# A minibinder against RPABC3 from Nosematidae

The target is RPABC3 from Nosematidae, a subunit shared by RNA polymerases I, II and III. The sequence used may cover just one domain.

Target sequence: MILLNKKMVVSDIDKEGKLYSNVSRAYLKADDSTEIVLDYHSILLRISKDDVLYLQLFEGEEKVECEYQMNGMVYKIEDLDGRVEVWISFGGLLMIQKIAKDQIVGLNDRSRVSLAISKV

The site consists mostly of strands, which carry target residues such as Val23, His41, Met73, Tyr75, Leu93 and Arg112. Loops add Tyr20, Ser21, Leu44, Glu61, Gly91 and Gly92. The binder has 89 residues, and each design makes one substitution in the current lead, the best design up to that point. All structures and outcomes here are computed, and none has been measured.

Starting binder: MLINFLLIEIDGKKKALHIYEDKGKIKVALSLNDDSDEEATKEEAEKVLAKLKKIKKKLENGEELEEPPYDDESVQDAIDELEEFIEKQ

The predicted pose of the binder on its target:
């Protein structure tokens, strides 16, 4: 089941410094006010501020055609005034998705998910 | 292609475990906060494997999760991938 399917713009990368070699933190924004903070492998995915990315978040571990894919688990969902924060771990790499509550369909705590990323 | 990633503590230091598939081969690297990106030695991989097995046992026993937490499937996949890497060394 597709949980997110959006073009997002990289607003910043590593603005608070790096914690680990070859891991970067990207800050992503969409036109619909969806925001994502994403830790990723900076050697395998080469992106810069202002790049436009196509993100697919879906349930399961199916491999899809993309430049970069990670498998993980939703581990926390918090309600924030009509928006939700969805916290996902990809083997310890963090993703926080802030999204409108009505765009969350079928997503539960401990759901297994995949994130696929391509540059546009 | 990165096929697995885990943040793991080895000898009191947090390291990033990176497992890659490249031309059909499993490759394993351990990274620190500095820019070292060298492939793990067999000895380093064996130490990581032992730690992953301890983590797996903790997960099976319902012990406290780190944040971000490990999922048991990713840990088991890493164990299997490390065993393959070590066997081919």
């Amino acid at each position: 089941m597709i949980l997110l399917n959006k073009k997002m713009v990289v607003s910043d990368i590593d603005k608070e410094g790096k914690l680990y070699s070859n891991v970067s933190r990207a800050y992503l924004k969409a036109d619909d006010s969806t925001e994502i903070v994403l830790d990723y492998h900076s050697i395998l995915l080469r992106i810069s501020k202002d790049d436009v990315l196509y993100l697919q978040l879906f349930e399961g571990e199916e491999k899809v055609e993309c430049e970069y894919q990670m498998n993980g688990m939703v581990y926390k969902i918090e309600d924030l005034d009509g928006r939700v924060e969805v916290w996902i771990s990809f083997g310890g790499l963090l993703m926080i998705q802030k999204i409108a509550k009505d765009q969350i369909v079928g997503l539960n705590d401990r759901s297994r998910v995949s994130l696929a990323i391509s540059k546009v | 292609m990165l096929i697995n990633f885990l943040l793991i503590e080895i000898d009191g230091k947090k390291k990033a475990l990176h497992i890659y598939e490249d031309k059909g081969k499993i490759k394993v690297a351990l990274s620190l906060n500095d820019d070292s990106d060298e492939e793990a030695t067999k000895e380093e991989a064996e130490k990581v494997l032992a730690k992953l097995k301890k983590i797996k046992k903790k997960l099976e026993n319902g012990e406290e999760l780190e944040e971000p937490p490990y999922d048991d499937e990713s840990v088991q996949d890493a164990i299997d991938e490390l065993e393959e890497f070590i066997e081919k060394q």

## Leu32 to Phe

Changing the binder's Leu32 to Phe leaves predicted binding essentially unchanged. This loop residue hydrogen-bonds to target Ser21 through its backbone, before and after, and the ring finds no partner of its own. The starting design remains the current lead.

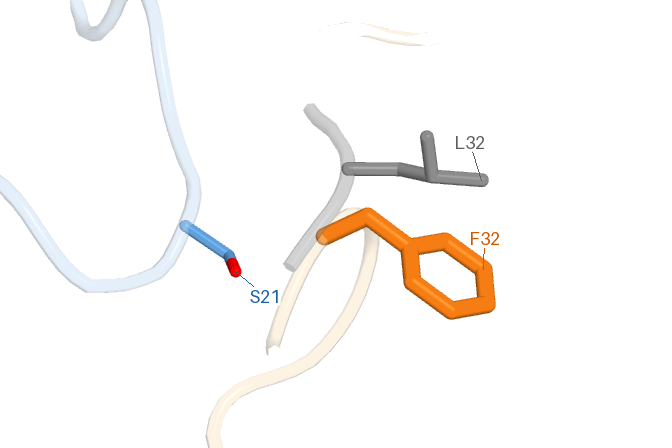
Leu32 to Phe beside target Ser21, with the old side chain gray, the new one orange and target residues blue. In every panel, a dashed line is a polar contact in that particular model; the text goes by what most predictions agree on, which may be fewer bonds.

## Pro69 to Trp

Pro69 to Trp is disfavored by the calculation. The loop proline lies against target Met73 and Tyr75, and its backbone hydrogen-bonds to target Ser89. With Trp the binder cannot be placed reliably, so the new contacts are uncertain. The loop may depend on proline's compact, rigid shape, and Pro stays.

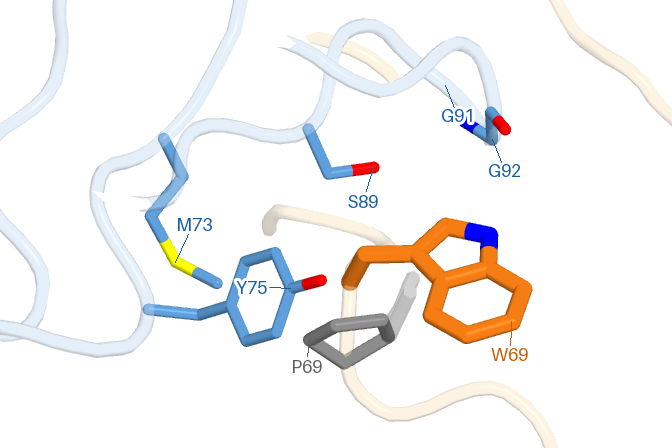
Pro69 to Trp, with target Met73, Tyr75 and Ser89.

## Leu6 to Ile

Leu6 to Ile gives a predicted gain and becomes the current lead. Either side chain, in the binder's first strand, only grazes target Gly91. Elsewhere, binder Met1 forms backbone hydrogen bonds with target Cys66, Glu67 and Gln69, while binder Leu2 leaves target Leu44. Beta-branched residues suit strands, so Ile may act by steadying the binder's own structure.

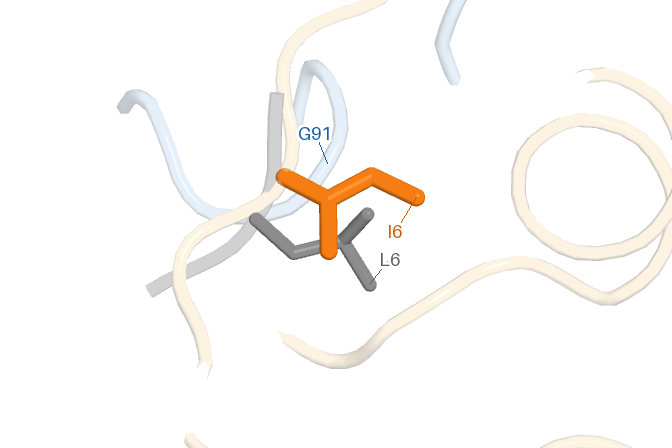
Leu6 to Ile, with target Gly91.

## Leu2 to Phe

Predicted binding is about the same with Leu2 changed to Phe. In this N-terminal loop, Leu now rests against target Lys63 and Gln69. Phe does likewise and also reaches target Asn71, but extra contact with this polar surface seems to be worth little. Leu is retained.

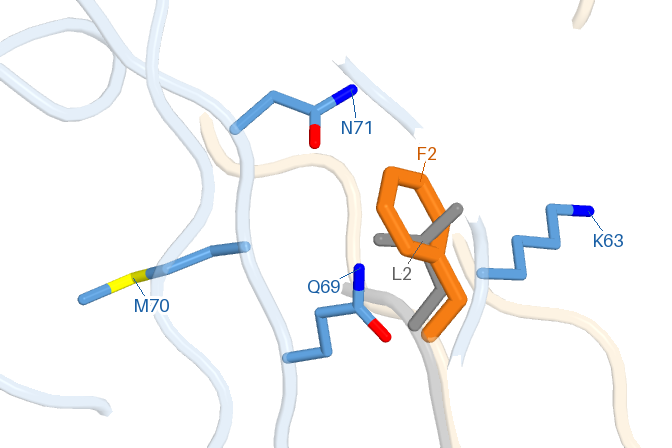
Leu2 to Phe, with target Lys63, Gln69 and Asn71.

## Ala16 to Leu

Ala16 to Leu is computed to be favorable. Ala, in the binder's second strand, has no consistent partner, whereas Leu reaches target Val23, His41 and Leu93. Binder Phe5 also gains contact with target Leu44, Tyr68 and Met70, although binder His18 loses its hydrogen bond to target His41. Leu probably fills a largely hydrophobic space that Ala leaves empty, and it is carried forward.

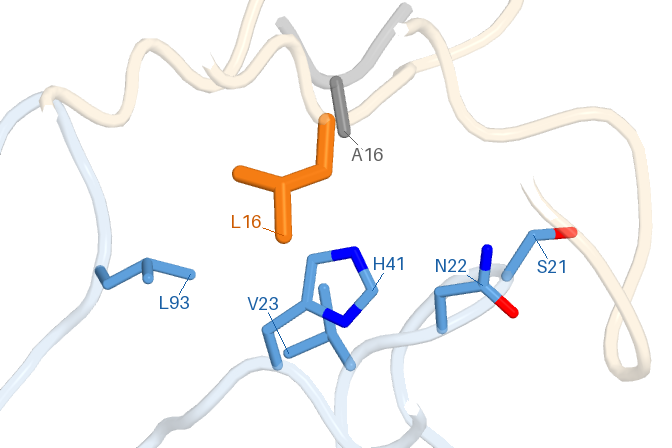
Ala16 to Leu, with target Val23, His41 and Leu93.

## Ile6 to Pro

Replacing Ile6 with Pro reduces predicted binding. Pro actually touches more of the target, lying against Gly91, Gly92 and Leu93, but the binder's N-terminus rearranges and Met1 loses its backbone bond to target Gln69. Proline lacks an amide hydrogen and fits strands poorly, which may outweigh the added contact. The current lead keeps Ile.

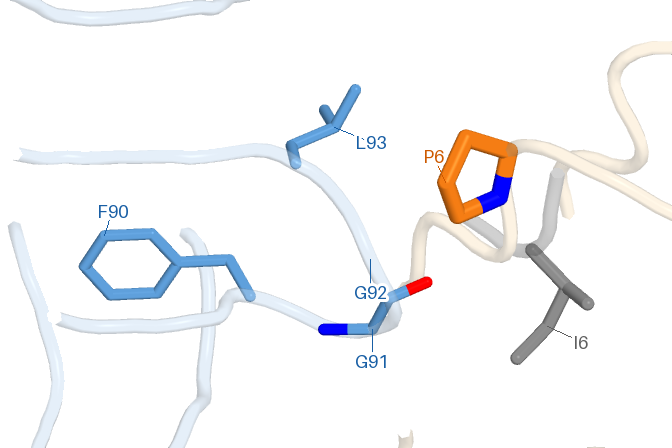
Ile6 to Pro, with target Gly91, Gly92 and Leu93, and the old binder laid onto the new pose.

## Glu67 to Val

Glu67 to Val is a predicted loss and is set aside. The binder's loop glutamate lies along target Tyr75, hydrogen-bonds to it and forms a salt bridge with target Lys76. The short, nonpolar Val holds on to neither residue. Neighboring binder Pro68 also comes away from target Tyr75, Ser89 and Leu94, suggesting that Glu helps seat the loop.

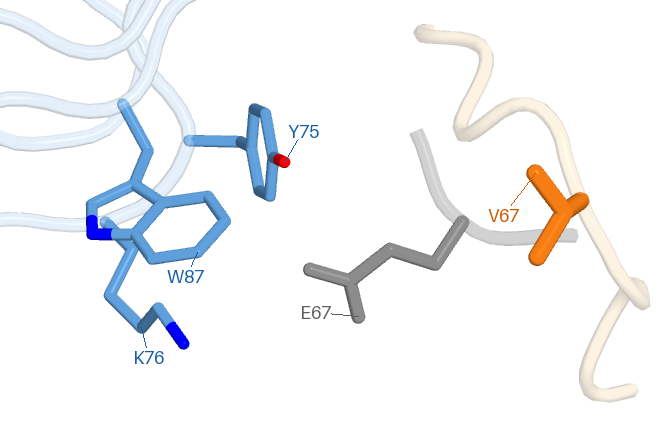
Glu67 to Val, with target Tyr75 and Lys76.

## Leu7 to Asp

With Leu7 changed to Asp, predicted binding is roughly unchanged. Leu, in the first strand, contacts target Tyr20 and Gly92 and makes a backbone hydrogen bond with target Gly91. Asp trades these for a hydrogen bond to Tyr20, and the pose shifts, with binder Leu2 moving onto target Leu44 and Tyr68. The new arrangement may compensate for what is lost, but Leu stays.

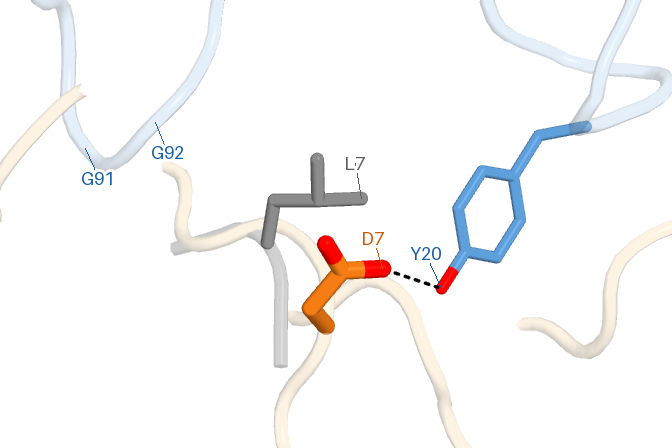
Leu7 to Asp, with target Tyr20, Gly91 and Gly92.

## Leu16 to Phe

The calculation disfavors Leu16 to Phe. The ring still meets target Val23 and Leu93, but exchanges His41 for Tyr20. Binder Phe5 loses target Leu44, and binder Leu7 loses target Gly92. Since Ala also fares worse than Leu, this space seems to suit a medium-sized aliphatic side chain, and Leu remains.

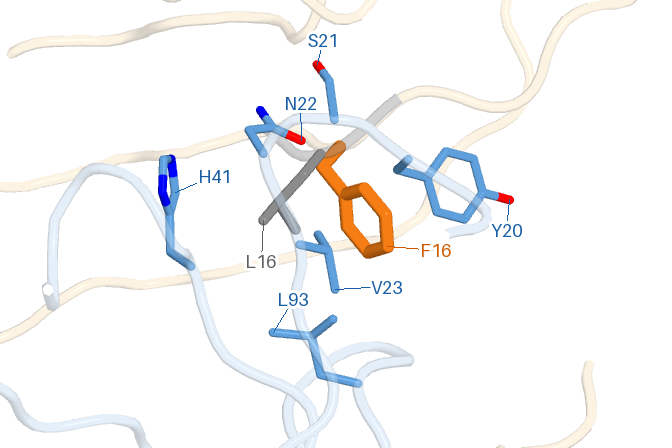
Leu16 to Phe, with target Tyr20, Val23, His41 and Leu93.

## Glu73 to Phe

Predicted binding improves when Glu73 becomes Phe, making this the current lead. In the binder's second helix, Glu forms a salt bridge with target Arg112 but also sits near the negative charge of target Glu61. Phe gives up the salt bridge and stays against Arg112. Relief of the repulsion, perhaps helped by the affinity of aromatic rings for arginine, could explain the predicted gain.

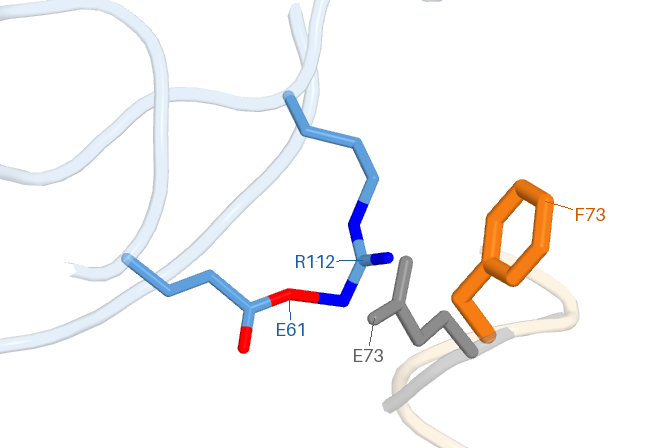
Glu73 to Phe, with target Glu61 and Arg112.

## Leu32 to Lys

Leu32 to Lys is favored by the calculation and is carried forward. By now this loop position has no persistent contact with the target, and Lys adds none, so the contacts do not explain the result. A charged side chain may simply suit the loop better than Leu or Phe.

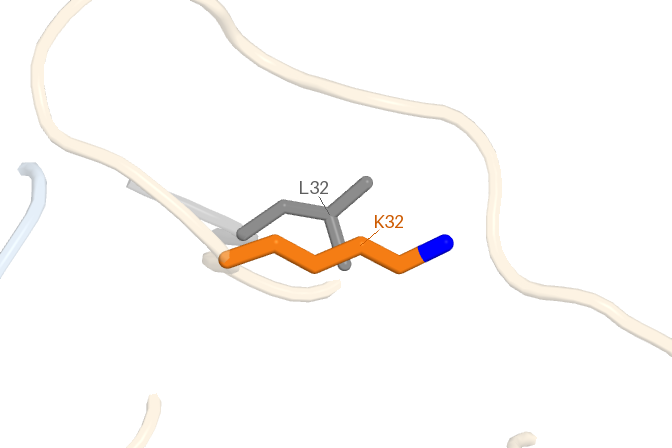
Leu32 to Lys, with no target residue close enough to be drawn.

## Pro68 to Tyr

Changing the binder's Pro68 to Tyr brings a large predicted loss. The loop proline nestles among target Tyr75, Ser89, Gly92 and Leu94. Tyr leaves that patch for target Tyr20, and binder Glu67 lets go of target Tyr75. The bulky ring probably cannot fit where proline sits, so the loop is displaced. Pro is kept.

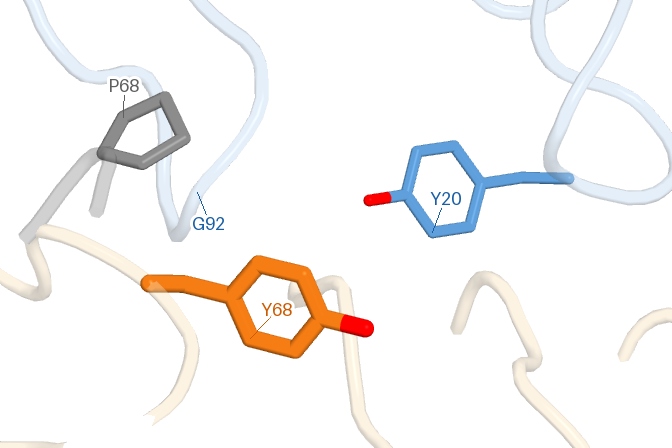
Pro68 to Tyr, with target Tyr20 and Gly92, and the old binder laid onto the new pose.

## Ile6 to Asn

Ile6 to Asn is computed to be strongly unfavorable. Like Ile, Asn only brushes target Gly91, and binder Tyr70 loses contact with that glycine. So small a change at the interface hardly accounts for the result. Taken with Leu and Pro, the polar Asn suggests that the binder's fold needs a hydrophobic strand former here. Ile stays.

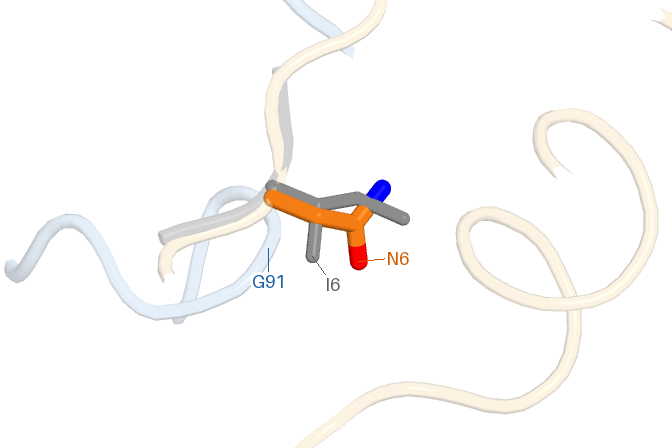
Ile6 to Asn, with target Gly91.

## Phe5 to Gly

Predicted binding falls sharply with Phe5 changed to Gly. From the first strand, the ring contacts target His41, Leu44, Tyr68 and Met70, while Gly just skims target Phe90 and Gly91. Farther off, binder Asp34 loses its salt bridge to target Lys18. Removing the ring probably leaves a hydrophobic patch uncovered and may loosen the strand, so Phe is retained.

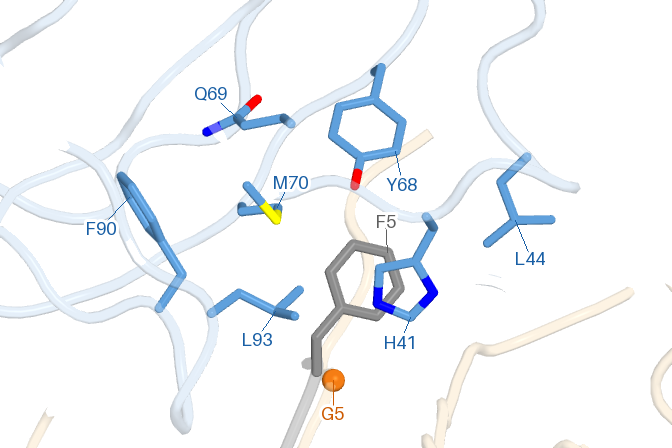
Phe5 to Gly, with target His41, Leu44, Tyr68, Met70 and Phe90.

## Lys14 to Met

The substitution of Lys14 to Met is computed to be unfavorable. Either side chain reaches from the second strand to target Tyr20, but binder Asp34 and Glu67 lose their hydrogen bonds to target Asn22 and Tyr75, respectively. Lysine's charge may interact well with the Tyr20 ring, although the local contacts do not settle this. The current lead keeps Lys.

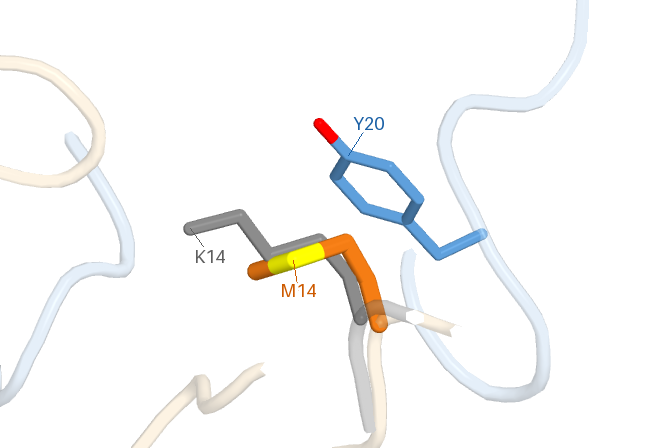
Lys14 to Met, with target Tyr20.

## Asp71 to Ile

Asp71 to Ile is strongly disfavored by the calculation and is dropped. The loop aspartate rests against target Met73, whereas Ile, though more hydrophobic, makes no lasting contact. Binder Glu67 loses its hydrogen bond to target Tyr75, and binder Asp34 its bonds to target Lys18 and Asn22. Asp often stabilizes a turn just ahead of a helix, and it may do so here.

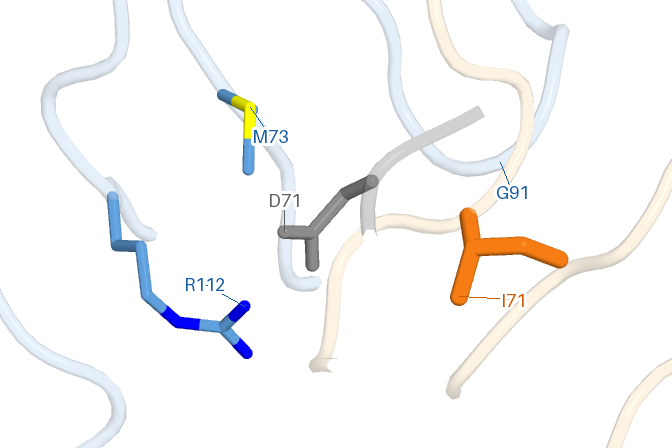
Asp71 to Ile, with target Met73, Gly91 and Arg112.

## Pro69 to Val

Pro69 to Val lowers predicted binding, so Pro stays. Val preserves the contact with target Tyr75 and the backbone hydrogen bond to target Ser89, yet binder Glu67 and Pro68 both pull away from Tyr75. Because a modest side chain does worse as well as the large Trp, proline's constraint on the backbone is probably what matters.

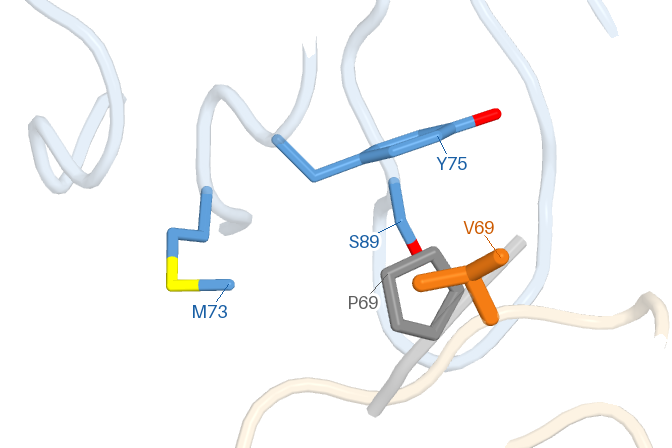
Pro69 to Val, with target Met73, Tyr75 and Ser89.

## The best design

The best design combines Leu6 to Ile, Ala16 to Leu, Glu73 to Phe and Leu32 to Lys. It represents a large predicted gain over the start, and its interface is modelled with confidence.

Final binder: MLINFILIEIDGKKKLLHIYEDKGKIKVALSKNDDSDEEATKEEAEKVLAKLKKIKKKLENGEELEEPPYDDFSVQDAIDELEEFIEKQ

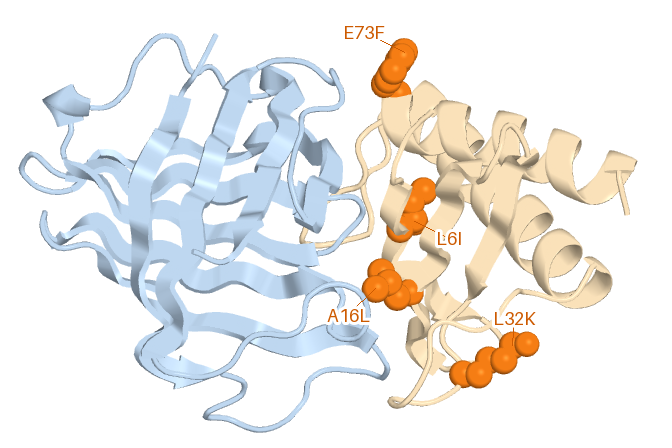
The whole final complex, with the target pale blue, the binder pale orange and the side chains that differ from the start as orange spheres.

## What this target wants from a binder

The predictions favor hydrophobic side chains of the right size on the binder's strands. Phe5 covers target His41, Leu44, Tyr68 and Met70, and Leu16 fits against target Val23 and Leu93 better than Ala or Phe. Position 6 does best with Ile, probably for the sake of the fold. Beside target Tyr20, Lys14 is preferred to Met.

They also favor keeping the binder's loop from Glu67 to Asp71 intact. Glu67 supplies a hydrogen bond to target Tyr75, Pro68 and Pro69 give a compact, rigid fit against target Tyr75 and Ser89, and Asp71 meets target Met73. Near target Arg112 and Glu61, binder position 73 does better with an aromatic ring than with an acid. Binder positions 2 and 7 tolerate the changes tried, and position 32 prefers Lys for reasons that remain unclear.

The calculations argue against stripping the ring from position 5, enlarging Leu16, putting Pro or Asn at position 6, and replacing the loop's prolines or acids with the bulky or hydrophobic residues tried. Loss of the grip on target Tyr75 recurs among the disfavored designs, and added contact alone is no assurance of a predicted gain.